A phenylalanine flanked by methionines stood out from one helix of the target, the bacterial nitrous oxide reductase accessory protein NosL. That helix and the neighboring glycine-rich loops formed the site for a 63-residue minibinder. Nothing here was tested at the bench: all structures and effects on binding were computed.

Target sequence: MRIFLLLAIGLYLSSSTPALAVPPTDITQAPVCRHCGMDRGKFSHSRMRIEYEDGSTVATCSLHCTTVELANTIDKLPAGLSVADYDTKKLIDAETAAWVIGGSKKGVMTGRAKWAFASRGAAEQFIKTNGGQMISFDDAIKAAYDDMYQDTKMIREFRKMKHPKHKEGMPSQ

Starting binder sequence: MNEEEQFAFSSWLSITAMSEAGNEDGIEALKRFEKAVKAGDDKEVERLQKKYAKPFAKFLAQQ

Predicted complex (target, then binder):
């Protein structure tokens, strides 16, 4: 009777299990956005990383929070900017990426989406399927600043709807 | 913002833009969506996101 229990447990434990994917190193080192606290694994398709010349780094969920960081930290010089390729979620150089503004995929922290692609061809395929317009990184950054007033206004309006008795800087994130 | 709040927020932005453009799905959705958010009715928020998902994607693609 005890031998049958051990055999049943052994047969159960011999079931194959699927291999688990290993998260990218930048996510394990910085799992949440510096500014809004969003999970960079769940928003891996839009996440960014800033490296400054002094060796310090900041991790964000999106270009929106990256522009917040850059505006807040004007006394430091960026040495490198990385962004996830929308399709592969691998980090690429943000400044040389092919960017798409708009389209049918909802933005992260913004009403006007901005996505990066490792190649011009990938960006063109996204536009064919989802719409949007190809832009440079400089134009994407400018657009993020242009959108900042409306985006932050709408974020706060939305939070007020969810928390009608919220009086002050309850979001300390 | 957490993932659920971001999805609700991004849906609300789309609905608001649709309503301002005079889109009938956007006008109908906005009133119901804001009521659900204010009431903390997360199940209704999720239901509305699913109900209007295709109209939202179509509208956004045209922007």
């Amino acid at each position: 009777m005890r031998i049958f229990l051990l055999l049943a447990i052994g047969l159960y434990l011999s079931s194959s299990t699927p291999a688990l994917a290993v998260p990218p190193t930048d996510i394990t080192q910085a799992p949440v956005c510096r500014h809004c606290g969003m999970d960079r694994g769940k928003f891996s398709h839009s996440r960014m990383r800033i490296e400054y010349e002094d060796g310090s780094t900041v991790a964000t969920c999106s270009l929106h929070c990256t522009t917040v960081e850059l505006a807040n930290t004007i006394d430091k010089l960026p040495a490198g900017l990385s962004v996830a390729d929308y399709d592969t979620k691998k980090l690429i150089d943000a400044e040389t990426a092919a960017w798409v503004i708009g389209g049918s995929k909802k933005g992260v922290m913004t009403g006007r989406a901005k996505w990066a692609f490792a190649s011009r061809g990938a960006a063109e395929q996204f536009i064919k399927t989802n719409g949007g317009q190809m832009i440079s990184f400089d134009d994407a950054i400018k657009a993020a600043y242009d959108d900042m007033y409306q985006d932050t206004k709408m974020i706060r309006e939305f939070r007020k709807m969810k928390h009608p008795k919220h009086k002050e800087g309850m979001p300390s994130q | 913002m957490n993932e659920e709040e971001q999805f609700a927020f991004s849906s609300w932005l789309s609905i608001t833009a649709m309503s301002e453009a005079g889109n009938e799905d956007g006008i109908e959705a906005l009133k119901r969506f804001e009521k659900a958010v204010k009431a903390g009715d997360d199940k209704e928020v999720e239901r509305l996101q699913k109900k209007y998902a295709k109209p939202f994607a179509k509208f956004l693609a045209q922007q």

The binder's first helix laid A8, F9 and W12 against that phenylalanine, target F158, while M1, E3 and Q6 met the target's loops. The second helix reached target M161 through E34, V37 and K38, and the third touched target S104 through L60. Each candidate was made from the best design so far, its parent.

A8L/W12M was predicted to be strongly deleterious. In the parent, binder A8 had rested on target F158, and binder W12 had spread across target M154, E157, F158 and M161. The candidate could not be placed reliably. Crowding by leucine or loss of the broad indole ring could have been responsible.

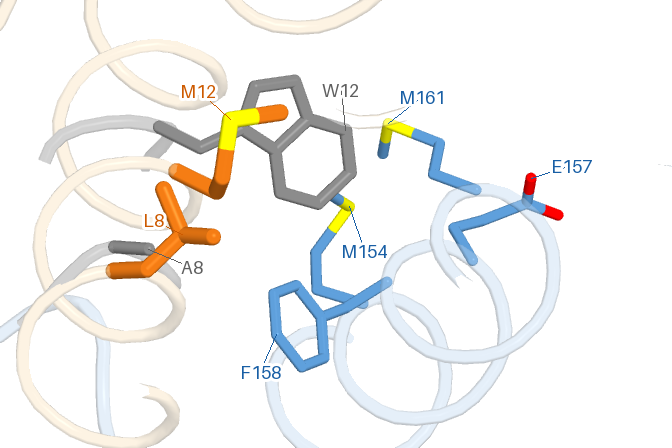
A8L/W12M beside target M154, E157, F158 and M161, with old side chains gray, new ones orange and target residues blue. Each close-up shows one of several predicted models, with close polar atoms joined by dashes; the description keeps to bonds found in a majority of the models.

F7E/L13V had higher predicted affinity and became the parent. Binder F7 had made no lasting contact, whereas glutamate grazed target K106, perhaps gaining some charge attraction. Valine kept leucine's contact with target M154 using a shorter side chain. Either first-helix mutation could have supplied the gain.

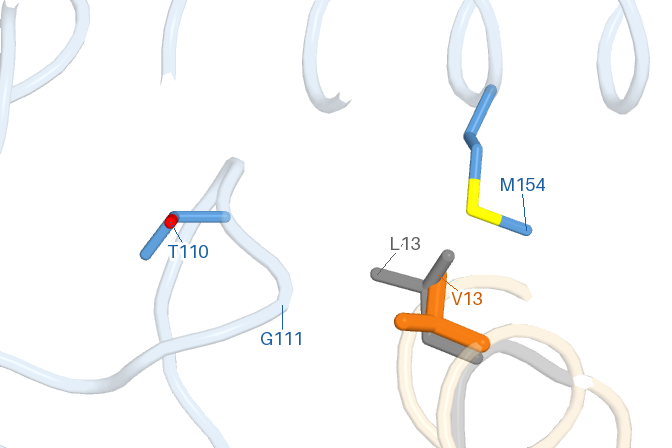
L13V near target T110, G111 and M154.

E34K/K38I was computed to be highly unfavorable. Both second-helix positions lay against target M161 before and after, so the contacts did not explain the drop. Possibly the reversed charge at binder position 34 sat poorly near the basic end of the target helix.

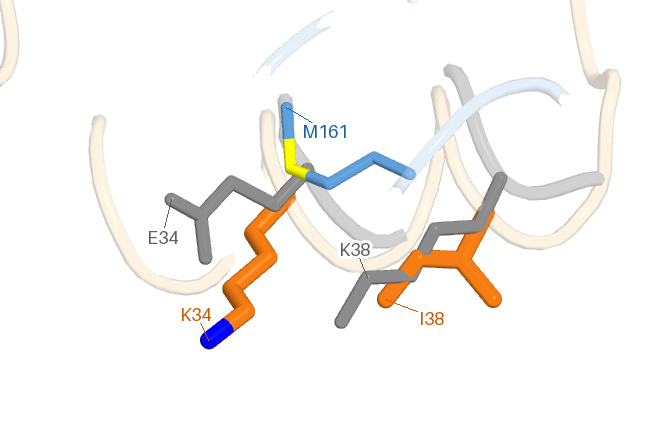
E34K/K38I around target M161.

S11F/V13L was less likely to bind, by the model. Binder S11 lost its hydrogen bond to target K106, and the phenylalanine found no steady partner. The restored leucine touched target G111 as well as M154, but that added contact did not rescue the pair.

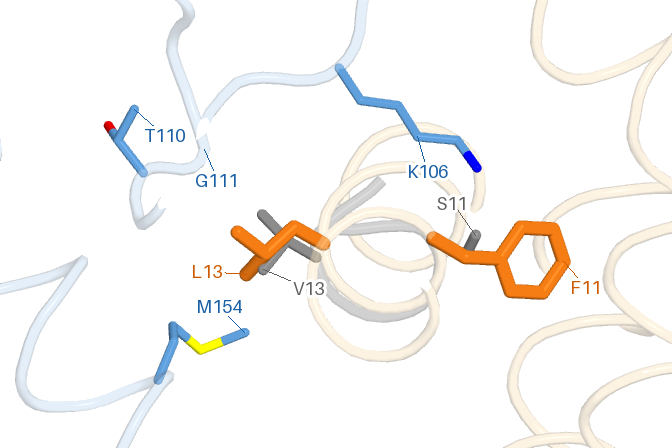
S11F/V13L with target K106, T110, G111 and M154.

With M1I/F9I, predicted affinity was much lower. Binder M1 had made a backbone hydrogen bond to target C36 and nestled against target M38 and M109, whereas isoleucine only skimmed the surface. Binder F9 had filled the space among target M109, M154, I155 and F158, of which its replacement reached only F158. Binder Q6 also lost part of its hold on the loops, and new contacts farther along the binder apparently could not compensate.

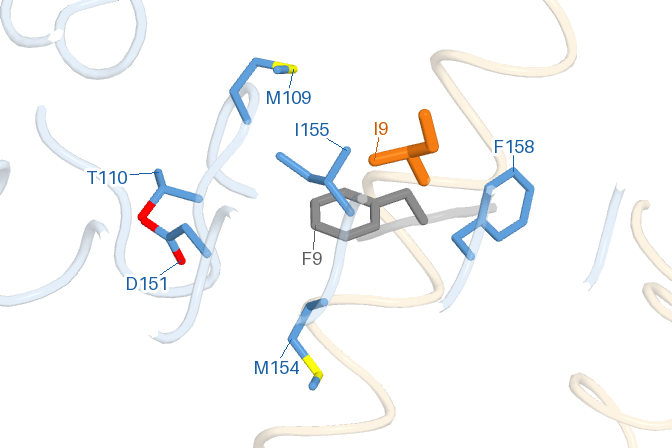
F9I among target M109, M154, I155 and F158.

W12M/A57E was far less likely to bind, by the model, and yielded no dependable complex. Binder A57, in the third helix, had only brushed target S104, while W12 had covered four residues of the target helix. With both W12M candidates faring alike, the missing indole was the likelier cause.

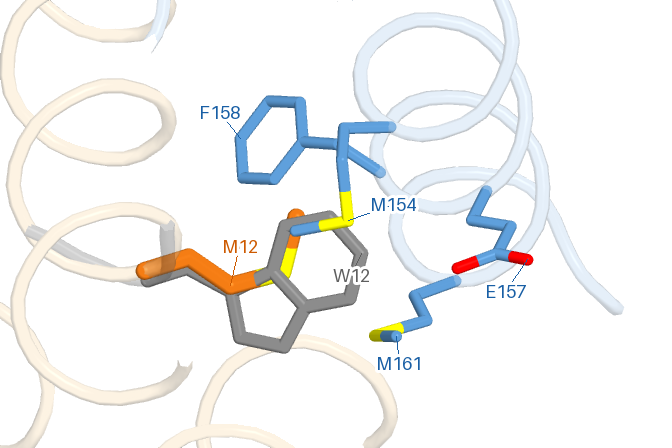
W12M against target M154, E157, F158 and M161.

S10A/V13T was predicted to be beneficial, and both mutations were carried forward. Alanine lay against target K106 as serine had, and threonine touched target G111 in addition to M154. Alanine may have steadied the first helix, and a small, partly polar threonine may have suited the border between a methionine and a loop. Their contributions were not separated.

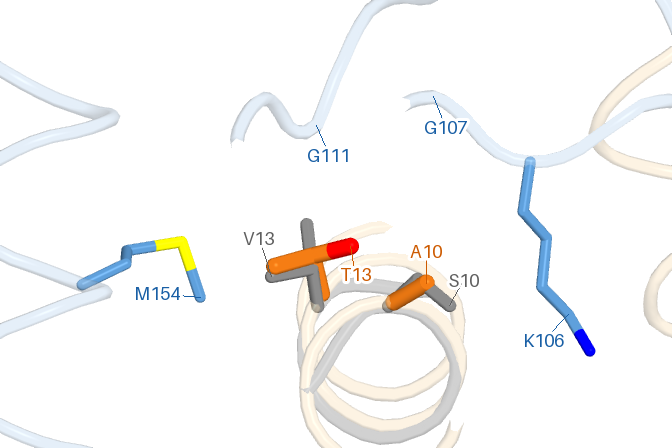
S10A/V13T beside target K106, G107, G111 and M154.

V37F/L60E was computed to be very unfavorable. Binder V37 had fitted against target F158, M161 and K162; phenylalanine instead met target M154, E157 and F158 as the binder shifted. Binder E60 traded leucine's contact with target S104 for a salt bridge to target K106, but binder E3 and Q6 came away from target F43. The larger ring may have levered the binder out of position.

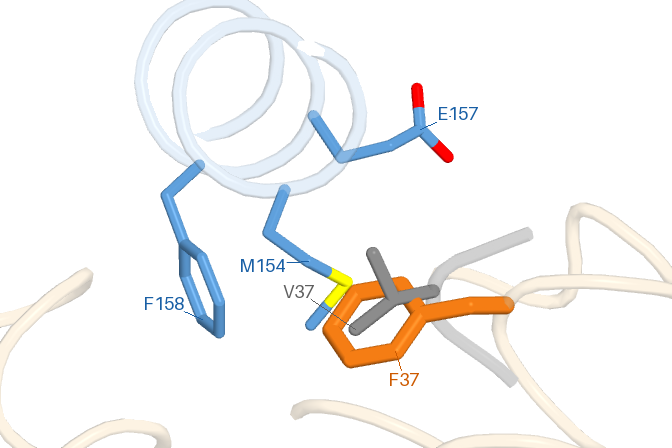
V37F near target M154, E157 and F158, with the old binder superimposed on the new pose.

K38R/K58E was predicted to be neutral, so the parent stayed. Arginine preserved lysine's packing against target M161, plausibly through its similarly long aliphatic stem, although it came near the like charge of target K167. Binder position 58 had no persistent contact in either form.

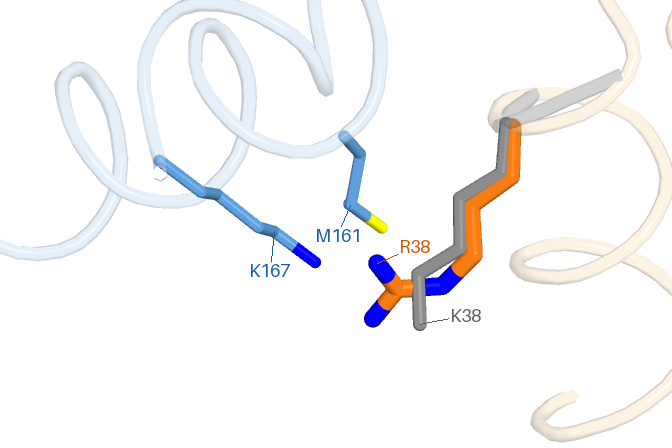
K38R with target M161 and K167.

Predicted affinity fell sharply for E34L/V37F. Leucine scarcely reached target M161, where glutamate had packed, and binder K38 lost that methionine too. Phenylalanine kept target F158 and M161 but gave up K162. This second poor result with V37F suggested that there was too little room for a ring, though the mutation was never tested alone.

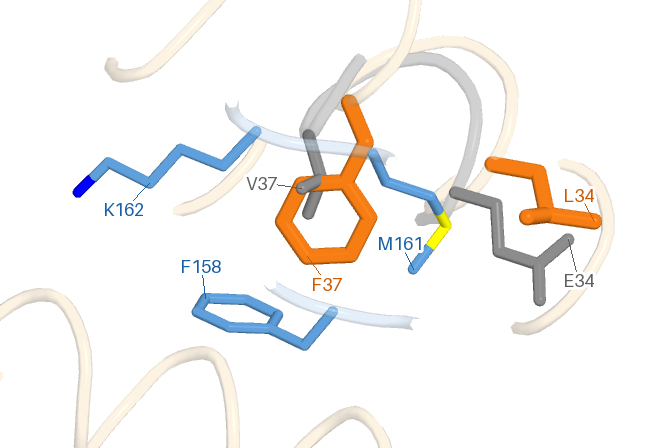
E34L/V37F facing target F158, M161 and K162.

S11W/W12Y was computed to be unfavorable. Tryptophan at binder position 11 leaned on target K106 in place of serine's hydrogen bond. Tyrosine retained target M154, F158 and M161 and hydrogen-bonded to target E157, but its smaller ring may have covered this largely nonpolar surface less well.

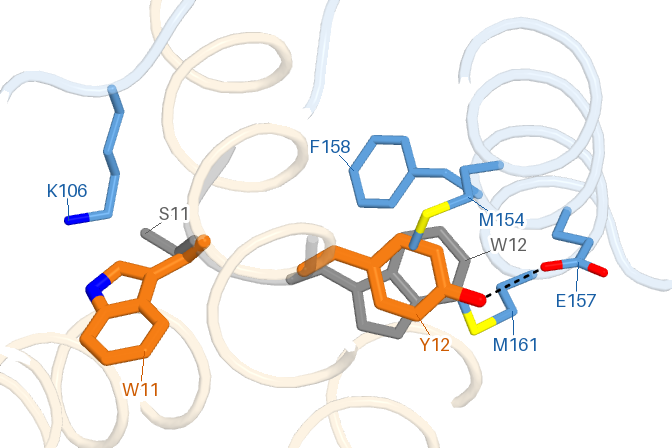
S11W/W12Y with target K106, M154, E157, F158 and M161.

S14P was predicted to be severely deleterious. Binder S14 had made only glancing contact with target K106, yet the candidate had no trustworthy placement. Proline lacks the backbone amide hydrogen that a helix needs, so it probably distorted the helix bearing most of the interface.

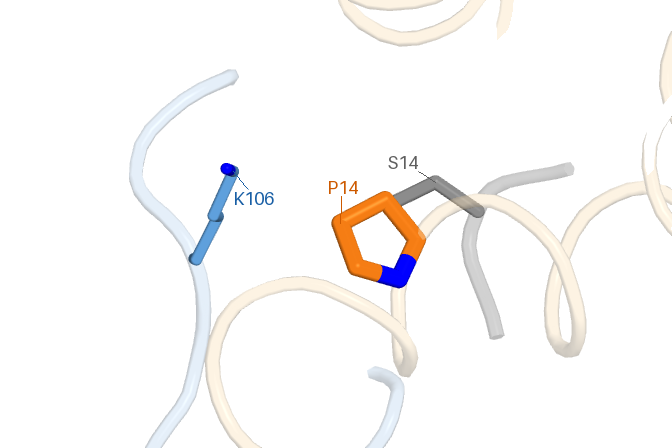
S14P near target K106.

E34Q lowered predicted affinity. Glutamine still lay against target M161, while binder W12 lost its contact with target E157. Since glutamine is nearly the same size as glutamate, the negative charge seemed to matter, a reading consistent with the earlier lysine and leucine candidates.

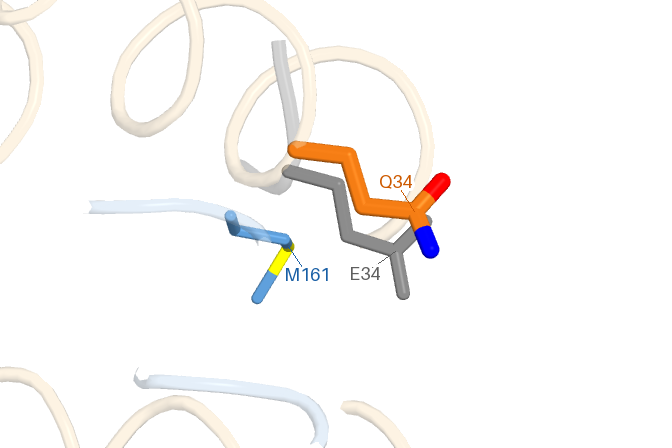
E34Q beside target M161.

W12Y/N23S was less likely to bind, by the model. Tyrosine again exchanged packing on target E157 for a hydrogen bond, while binder position 23, in a loop, had no regular target partner before or after. That pointed to the smaller ring as the probable cost.

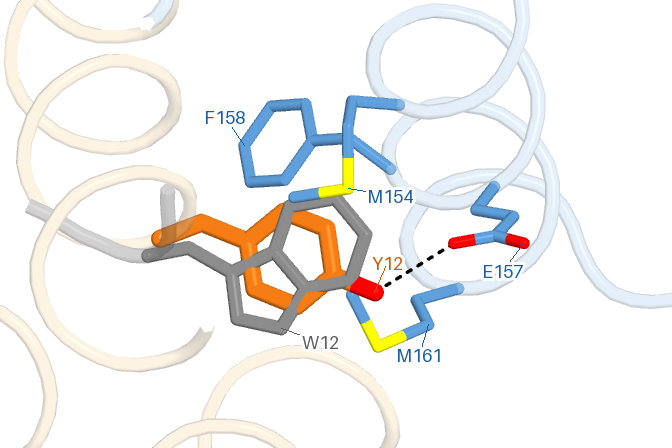
W12Y against target M154, E157, F158 and M161.

F9H/W12Y was predicted to be deleterious. Histidine kept target M109, M154 and I155 and hydrogen-bonded to the backbone of target D151, but lost target F158. Tyrosine held all four of tryptophan's partners. A polar ring may have suited the hydrophobic pocket less well, although W12Y could have accounted for the decline.

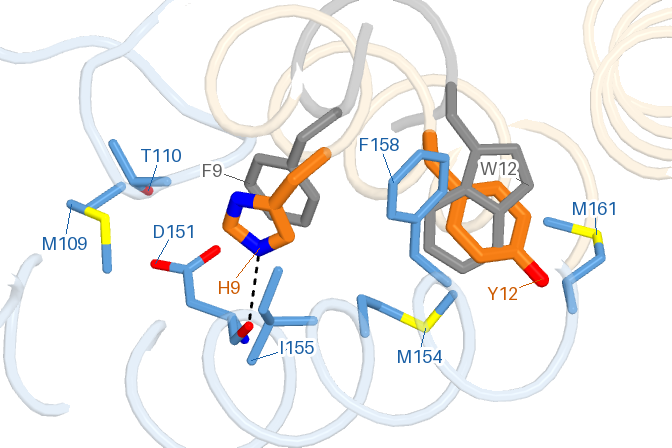
F9H/W12Y among target M109, D151, M154, I155, F158 and M161.

F9K gave far lower predicted affinity, and the model found no convincing arrangement of the two chains. Binder F9 had been surrounded by target M109, M154, I155 and F158. Lysine would have removed the ring and put a charge among those nonpolar side chains, presumably at a steep desolvation cost.

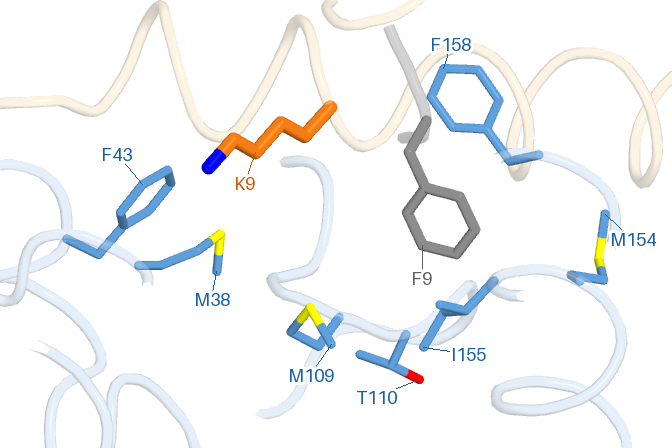
F9K overlaid on the parent's pose, near target M109, M154, I155 and F158.

R47E/A57E left predicted affinity essentially unchanged and was not kept. Binder position 47 remained without a steady contact, and glutamate at 57 brushed target S104 as alanine had. The hydrogen bond from binder S11 to target K106 disappeared without evident penalty. This tolerance of A57E further implicated W12M in their earlier pairing.

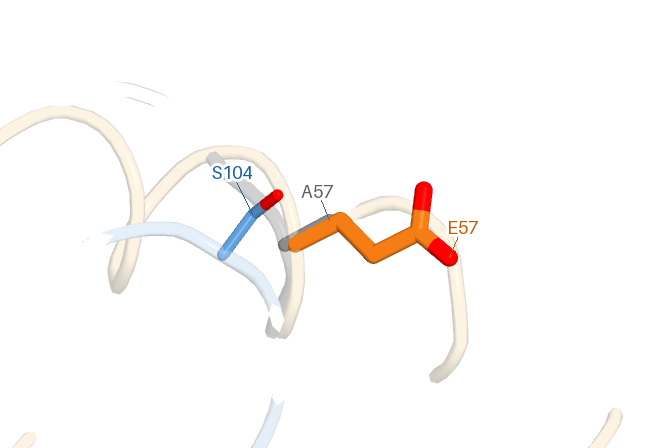
A57E near target S104.

F56V was computed to be favorable and was retained. Both side chains only grazed target K106, but binder L60 now packed against that lysine, and binder S11 lost its hydrogen bond to it. The smaller residue may have helped indirectly, by letting the third helix settle against the target loop.

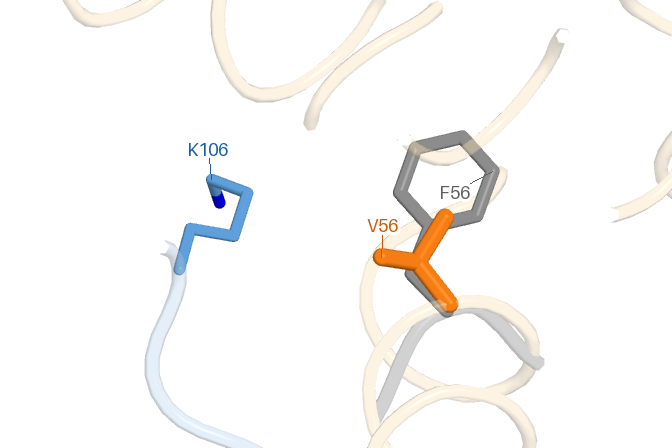
F56V beside target K106.

That candidate was the best overall. It differed from the start by F7E/S10A/L13T/F56V and was far more likely to bind, by the model, with a confidently predicted interface.

Final binder sequence: MNEEEQEAFASWTSITAMSEAGNEDGIEALKRFEKAVKAGDDKEVERLQKKYAKPVAKFLAQQ

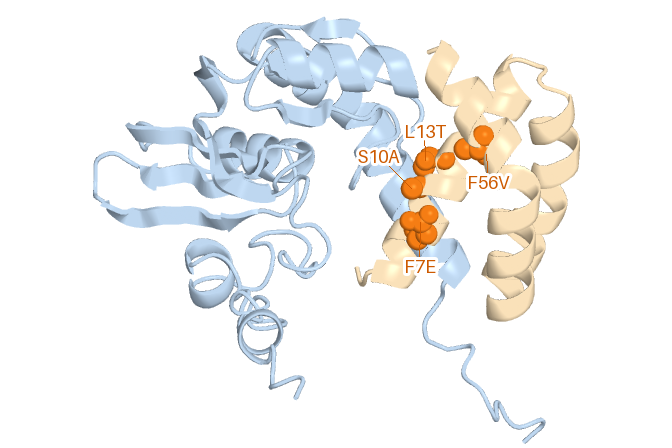
The final complex, with the target pale blue, the binder pale orange and side chains that differ from the start as orange spheres.

For this target, the predictions favored an unbroken first helix carrying two aromatics: F9 in the pocket of target M109, M154, I155 and F158, and W12 across target M154, E157, F158 and M161. Beside them, they favored compact A8 and V37, an acidic residue at binder position 34, and lysine or arginine at 38 against target M161. The best design also kept M1, E3 and Q6 on the target's loops, though none was varied alone.

The predicted gains came at the rim, in candidates with glutamate at binder position 7 and smaller side chains at 10, 13 and 56. The predictions argued against proline in the first helix, charge at position 9 and loss of the acid at 34. Less directly, from paired mutations, they disfavored smaller or nonaromatic side chains at 9 and 12, and added bulk at 8, 11 and 37.